# Reading a nanobody interface against a chemoreceptor zinc-binding domain protein

The target is a chemoreceptor zinc-binding domain-containing protein from Marinibacterium profundimaris, possibly just one domain of it: MNDAAPADLPPDTSILRAGIEDALADHNAMKQRLRNATRGGLLPGPALAISSEDTCRFGRWLQRLKQLPAIARSPHFRAVVTAHGALHRAAGHVARLIEDGQRDRATEELDGEAYRGAAGVLIAELEAWQRSL

The binder is a nanobody with this starting sequence: QVQLVESGGGLVQPGGSLRLSCAASGFTVSSNLMGWYRQAPGKQRELVARFWGNLFTEYADSVKGRFTISGDNAKNTVYLQMNSLKPEDTAVYYCNAISLSYDADEDDYNYWGQGTQVTVSS

This is the structural model for those sequences.
């Protein structure tokens, strides 16, 4: 009985849907930390680090998922990766303004279209990806 | 606690067959990227096959057509069927799991079994 059925093991995609829910929560938490920093709190790290999308928990998760070509080729996955990068660049800009002592400008940018737009796109793309699973 | 336990290695003549098994505990094989790697003496560990259920499967070029990775959810076990074995397939074969969980620890998402020796010799 060497008749293993290699093609009959469907993947359990519920782990991806759960990860998307956690990613949405982490995105909210990052915005709150930046908001606190605009009000005199500490930045969660240097602006250069904040602008890098590969070092956060969500970014590292996306890197693990890229190892799966079926996921990496997904238009939803690619859109999420792009939106996440844009959000981190906007977050890095806010953080740089704070480092330069320009907290009023940082507040304007956090409330501005660059940050809010990038965040809105990321949320929408995460929700679309979740629906496709 | 994740554990991966390989079995099924041994000594076989060229042209022979072996089936390796990897019994997993602490997670479900269908929820994760599962694979087989091998390491010959003096060489770096290399991918043999990996898969995430029937959605994604990848083989090293050197084993395509000869090796088949598969799984059994009821036994939470992954297999490597190795046919037409050659002396260059001689190596320690390791089961590997990469967690696809968002909550996996940054330094602890990549798990290895202890390895099972496969020797192809006349």
């Amino acid at each position: 009985m060497n008749d293993a059925a290699p093609a009959d093991l469907p993947p359990d995609t519920s782990i991806l849907r759960a990860g998307i829910e956690d990613a949405l929560a982490d995105h909210n938490a990052m915005k709150q930390r930046l908001r606190n920093a605009t009000r005199g709190g500490l930045l969660p790290g240097p602006a250069l680090a904040i602008s890098s999308e590969d070092t956060c928990r969500f970014g590292r998760w996306l890197q693990r998922l890229k190892q799966l070509p079926a996921i990496a080729r997904s238009p939803h996955f690619r859109a999420v990766v792009t939106a996440h990068g844009a959000l981190h660049r906007a977050a890095g800009h806010v953080a740089r303004l704070i480092e330069d002592g320009q907290r009023d400008r940082a507040t304007e940018e956090l409330d501005g279209e660059a940050y809010r737009g990038a965040a809105g796109v990321l949320i929408a793309e995460l929700e679309a990806w979740q629906r496709s699973l | 606690q994740v554990q991966l336990v390989e079995s099924g290695g041994g000594l076989v003549q060229p042209g022979g067959s072996l089936r390796l098994s990897c019994a997993a505990s602490g997670f479900t094989v269908s929820s994760n990227l599962m694979g087989w790697y091998r390491q010959a003496p003096g060489k770096q560990r290399e991918l043999v096959a990996r898969f995430w259920g029937n959605l994604f499967t990848e083989y090293a070029d050197s084993v395509k057509g000869r090796f088949t990775i598969s799984g059994d959810n009821a036994k939470n076990t992954v297999y490597l069927q190795m046919n037409s074995l050659k002396p260059e397939d001689t190596a320690v074969y390791y089961c590997n799991a990469i967690s696809l969980s968002y909550d996996a620890d940054e330094d602890d998402y990549n798990y290895w079994g202890q390895g099972t020796q496969v020797t192809v010799s006349s």

The site spans the target's N-terminal loop around L9 to D12 and a helical surface including D22, R57, W61, R64 and L68. The binder's CDR1 and CDR2 meet the loop, CDR2 also reaches target L68, and CDR3 lies along the helices. Numbering is sequential along each chain and follows no antibody scheme.

All structures and binding outcomes here are computed; none is measured. Every change is in the binder, and each trial is made from and compared with the reference, the best design so far.

## Trial 1

What would you expect from R50H, L100G, Y102F and E106L? Expect much weaker predicted binding.

The variant has no reliable pose. In the reference, L100 touches target I15 and L68, Y102 hydrogen-bonds to target D26, and E106 pairs with target R60. Losing the leucine side chain, hydroxyl and negative charge together could be costly, but their shares cannot be separated.

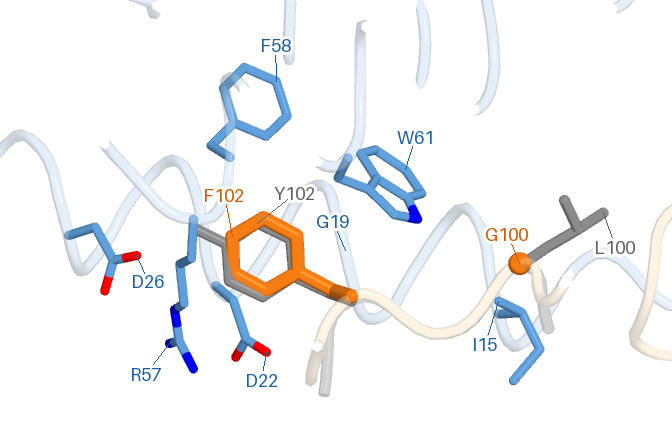
Y102F and L100G near target I15, D26 and W61, with old side chains gray, new ones orange and target residues blue. These views use one predicted model apiece and draw its polar contacts as dashes; the description keeps to bonds found in a majority of the models.

## Trial 2

What do R50M and Y102D do to binding? Nothing notable; predicted binding holds steady.

R50 only grazes target Q67, so methionine gives up little. Aspartate at 102 still touches target G19, D22 and W61, but loses the bond to target D26 and brings like charge near D22. The contacts do not explain why this is tolerated. The reference stays.

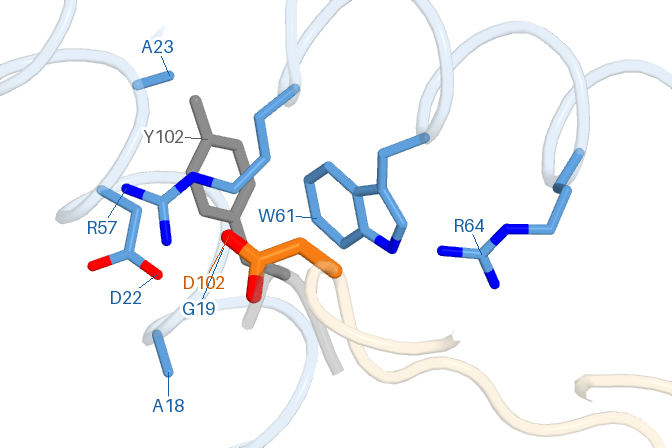
Y102D beside target G19, D22 and W61.

## Trial 3

Does the F51L, G53D, L100F, Y109L variant bind more tightly than the reference? No; modelled binding is far weaker.

No dependable pose emerges. F51 and Y109 normally rest against target L9 and R64, and both shrink, while positions 53 and 100 grow. Lost contact and crowding are both plausible causes.

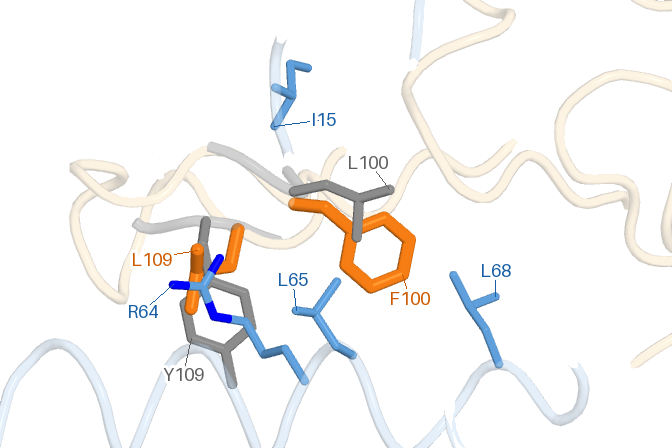
L100F and Y109L near target I15, R64 and L68.

## Trial 4

What would you expect from S30I, W52I, G53Q and S101A? Expect weaker predicted binding.

The pose is uncertain. In the reference, W52 spreads its broad ring across target P11, T13, L16 and L68. Isoleucine probably cannot span that patch, though the other changes may contribute.

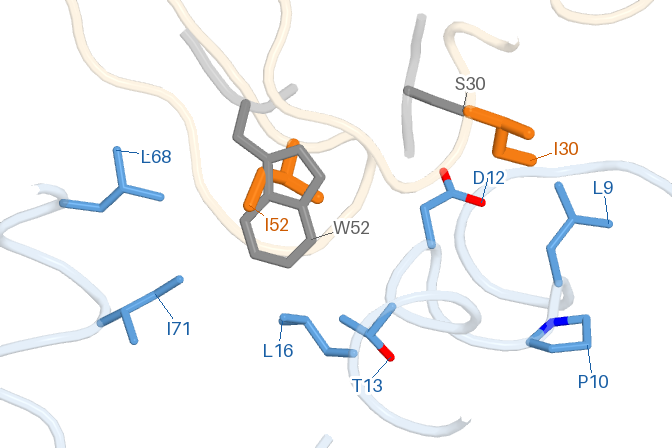
W52I and S30I near target D12, T13, L16 and L68.

## Trial 5

What do S30R and W52I do to binding? They weaken it in the prediction.

R30 forms a salt bridge with target D12, replacing a backbone hydrogen bond. I52, however, keeps only a glancing contact with target L68. The new charge pair apparently cannot repay the loss of tryptophan's nonpolar surface.

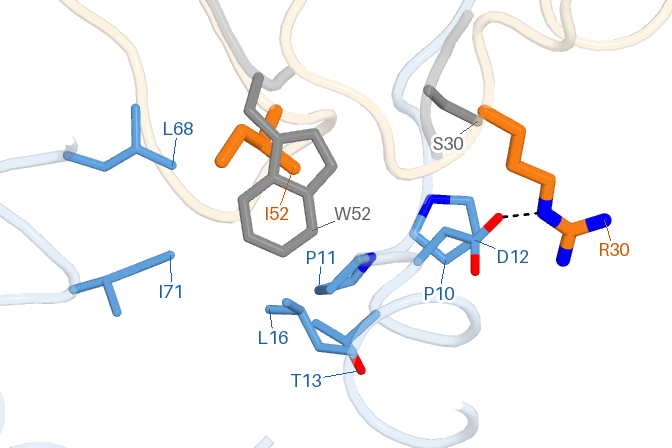
W52I and S30R near target P11, D12 and L68.

## Trial 6

Does the L55V, D103G variant bind more tightly than the reference? No, predicted binding is essentially unchanged.

Valine still reaches target P11. Glycine removes both a salt bridge with target R57 and an unfavorable approach to target D22, effects that may cancel. Neither change is kept.

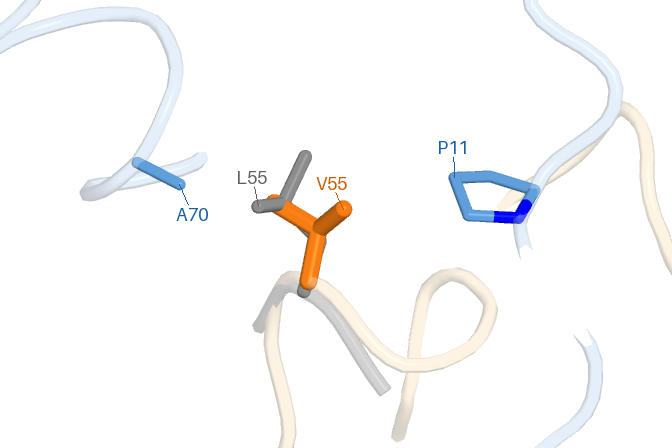
L55V beside target P11 and A70.

## Trial 7

What would you expect from I98R and Y102G? Expect much weaker computed binding.

The variant finds no convincing pose. Glycine strips away the ring lying against target G19 and W61 and may loosen CDR3. Arginine adds positive charge where I98 brushes target Q67, in the neighborhood of target R64. Either could matter.

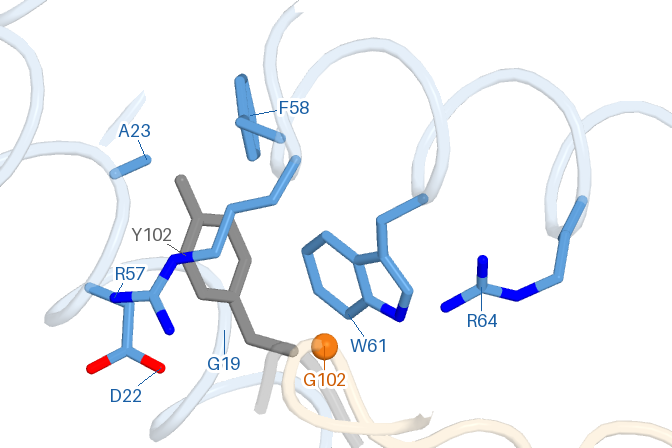
Y102G near target G19, D22 and W61.

## Trial 8

What do T57I and I98M do to binding? They strengthen predicted binding, and this variant becomes the reference.

M98 settles against target Q67, which isoleucine only brushes. Its longer, flexible side chain is a plausible source of the gain. Position 57 has no steady target contact before or after, although an indirect contribution remains possible.

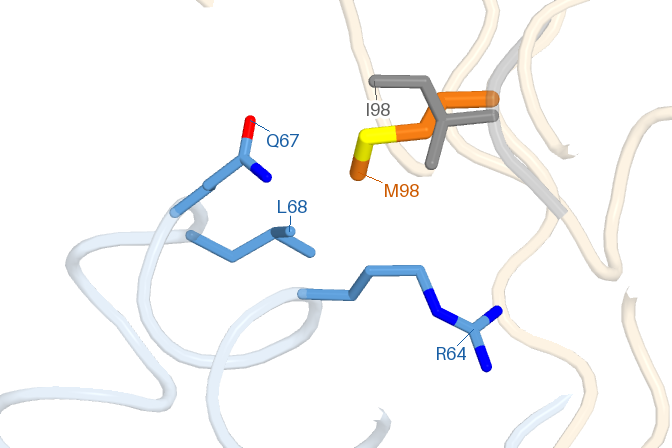
I98M near target R64, Q67 and L68.

## Trial 9

Does the S101L, Y102P variant bind more tightly than the reference? No, modelled binding is about the same.

L101 keeps the backbone hydrogen bond to target R64, which needs no particular side chain. P102 touches target A18, G19 and W61 but loses the bond to target D26. Binder W52 gains contact with target I15, perhaps compensating. The reference stays.

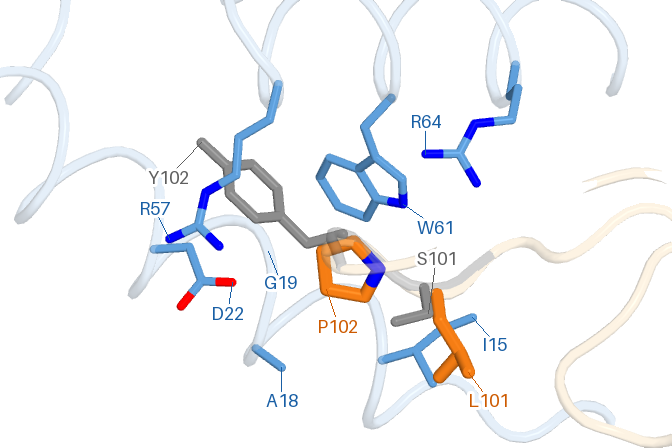
Y102P and S101L near target I15, A18, G19 and W61.

## Trial 10

What would you expect from V29Q, G53N, S101A and Y102K? Expect weaker predicted binding.

K102 pairs with target D22 but no longer reaches target D26, and N53 hydrogen-bonds to the backbone of target D12. The pose shifts, breaking binder S31's bond to D12 and binder W52's contact with target P11. The new polar contacts seem to come at the expense of existing ones.

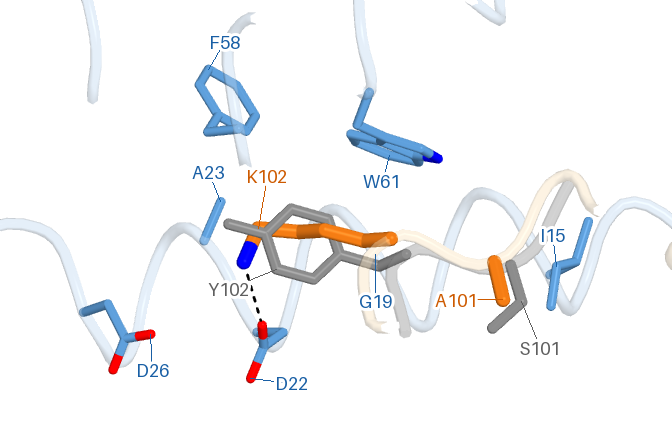
Y102K and S101A near target I15, D22 and D26.

## Trial 11

What do L100Y and Y102W do to binding? They weaken predicted binding sharply.

No reliable pose remains. In the reference, L100 nestles against target L65 and L68, and Y102 lies between the helices bearing target G19 and W61. Larger aromatic side chains may overfill either space.

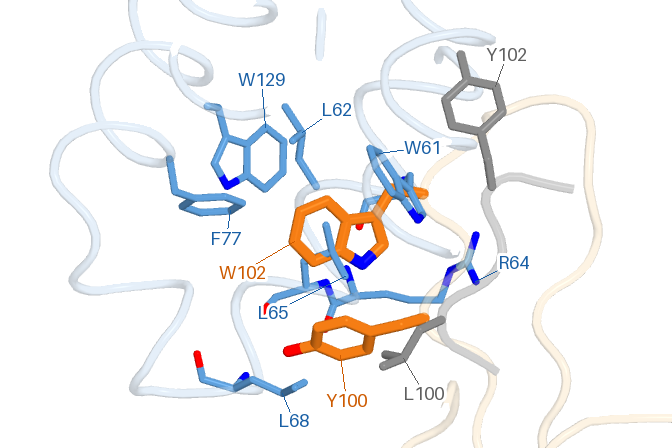
Y102W and L100Y laid onto the reference's pose, near target W61, L65 and L68.

## Trial 12

Does the S31R, M98V, L100Q, Y102F variant bind more tightly than the reference? No; computed binding is far weaker.

The pose is unresolved. Glutamine puts a polar group where L100 meets target leucines, valine shortens the reach toward target Q67, and two hydrogen-bonding hydroxyls disappear. Every replacement of L100 so far accompanies a large drop, though always alongside other changes.

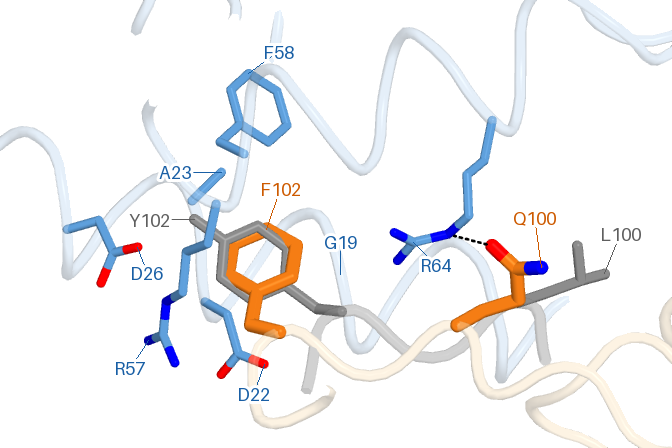
Y102F and L100Q near target D22, D26 and R64.

## Trial 13

What would you expect from N54I and Y102F? Expect weaker modelled binding.

F102 keeps the ring contacts but cannot hydrogen-bond to target D26. I54 makes a backbone bond to target L9. The missing hydroxyl is a tempting explanation, yet trials 2 and 9 lose that bond without penalty, so N54I may share the responsibility.

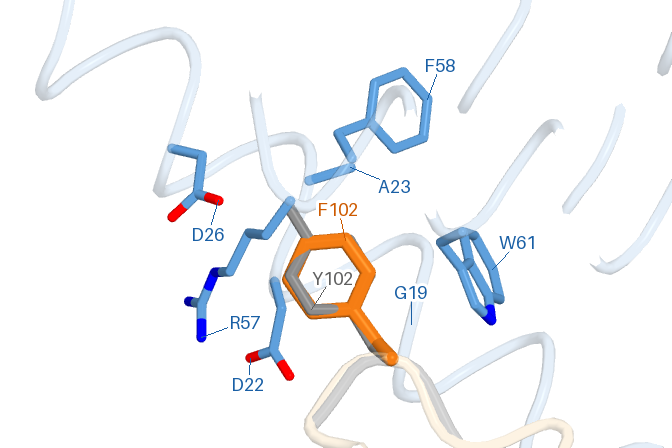
Y102F beside target D22, D26 and W61.

## Trial 14

What do L55S, M98I, S99P and Y102P do to binding? They weaken it in the model.

S55 still touches target P11, and P99 keeps the backbone bond to target R64. P102 loses the bond to target D26, while I98 retreats from target Q67. Since Y102P is tolerated in trial 9, suspicion leans toward its companions here.

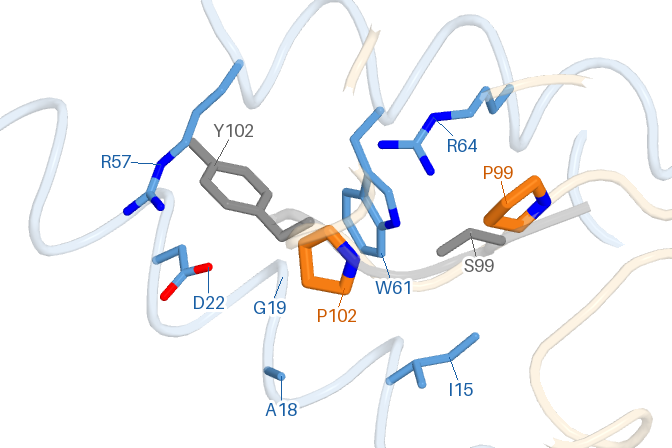
Y102P and S99P near target G19, W61 and R64.

## Trial 15

Does the N54S, D103R, E106P, D108N variant bind more tightly than the reference? Yes, it is predicted to, and it becomes the reference.

Position 103 exchanges a salt bridge with target R57 for one with target D22, turning a repulsion into an attraction. P106 rests against target R57 and R60, while binder D107 takes over the salt bridge to R60. S54 makes only light contact, and N108 nothing steady. Better charge matching is a likely reason, though no change is isolated.

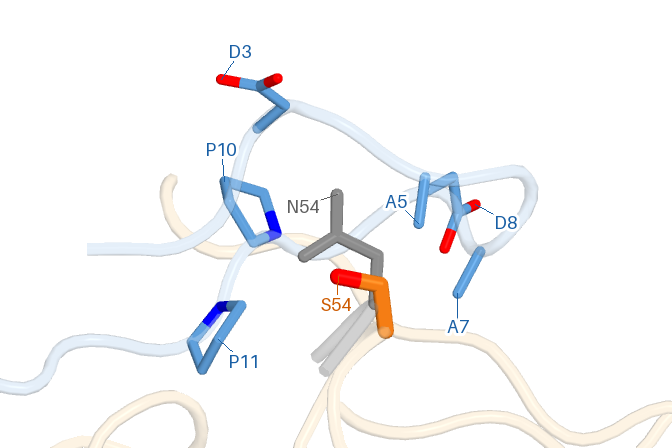
N54S near target A7, P10 and P11.

## Trial 16

What would you expect from M98I and Y102P? Expect weaker predicted binding.

I98 loses target Q67, and P102 gives up hydrogen bonds to target D26 and R57. Binder D107 also loses its salt bridge, and binder R103 comes near the like-charged target R57. Both variants that restore I98 fare worse, which supports methionine, but proline may also disturb this revised CDR3.

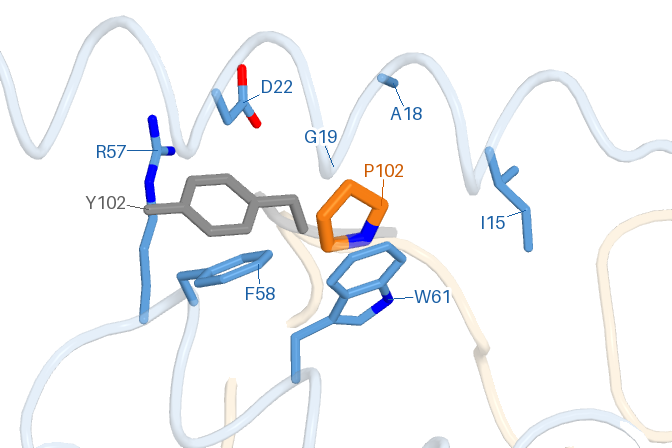
Y102P near target A18, G19, R57 and W61.

## Trial 17

What do V29I and S54Y do to binding? They strengthen computed binding, giving a new reference.

Where serine only skims the target's loop, Y54 lies along target A7, L9, P10 and P11 and makes backbone hydrogen bonds with target P6 and L9. Binder S70 and G71 also engage target D3 and A4. Aromatic rings suit proline-rich surfaces, and I29 has no steady target contact, so tyrosine is the likelier contributor.

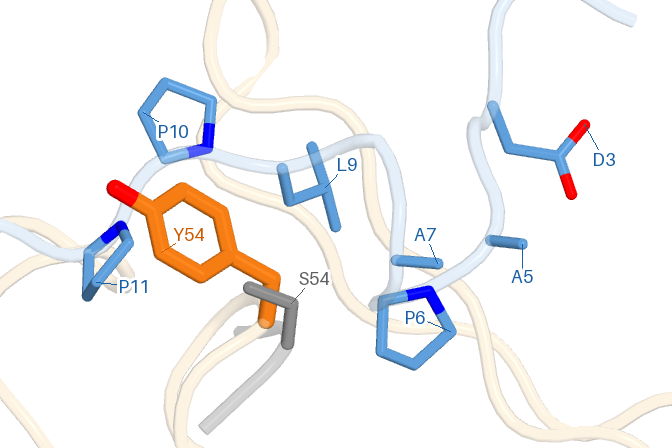
S54Y along target P6, A7, L9, P10 and P11.

## Trial 18

Does the R50S, G53N, L55I, Y102L variant bind more tightly than the reference? No; predicted binding is weaker.

L102 keeps several contacts but loses the hydrogen bonds to target D26 and R57, while I55 still meets target P11. As in trial 10, N53 bonds to the backbone of target D12 and binder S31 loses its bond to that residue. A side chain at 53 may therefore disrupt CDR1's hold.

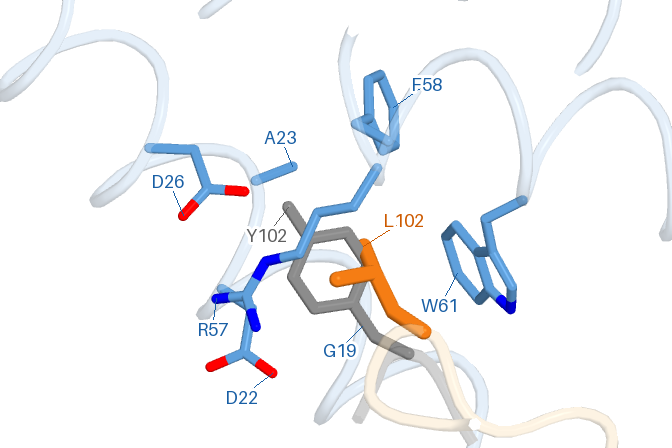
Y102L near target G19, D26, R57 and W61.

## The resulting design

The best design is the variant from trial 17: QVQLVESGGGLVQPGGSLRLSCAASGFTISSNLMGWYRQAPGKQRELVARFWGYLFIEYADSVKGRFTISGDNAKNTVYLQMNSLKPEDTAVYYCNAMSLSYRADPDNYNYWGQGTQVTVSS

It differs from the start by V29I, N54Y, T57I, I98M, D103R, E106P and D108N. Its predicted binding is far stronger, and its interface is modelled with confidence.

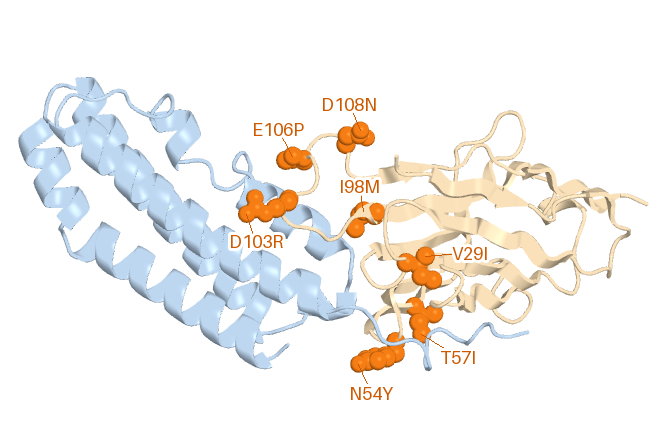
The final complex, with the target pale blue, the binder pale orange and side chains that differ from the start as orange spheres.

## What this target wants

Along the target's N-terminal loop, the predictions favor broad aromatic side chains at binder positions 52 and 54, tryptophan and tyrosine respectively. They also favor glycine at 53 and the serines at 30 and 31 that hold target D12.

On the helices, they favor methionine at binder 98 against target Q67 and leucine at 100 against target L68, with the CDR3 backbone bonded to target W61 and R64. Tyrosine at 102 makes extensive contacts and appears in every improved design, although aspartate and proline are each tolerated in one combination. Binder R103 and D107 match the charges of target D22 and R60, with P106 against target R57 and R60.

The predictions argue against replacing binder L100, shrinking W52 or M98, adding a side chain at 53, or gaining a salt bridge at the cost of broad contact. Because every trial combines changes, each of these preferences is an inference.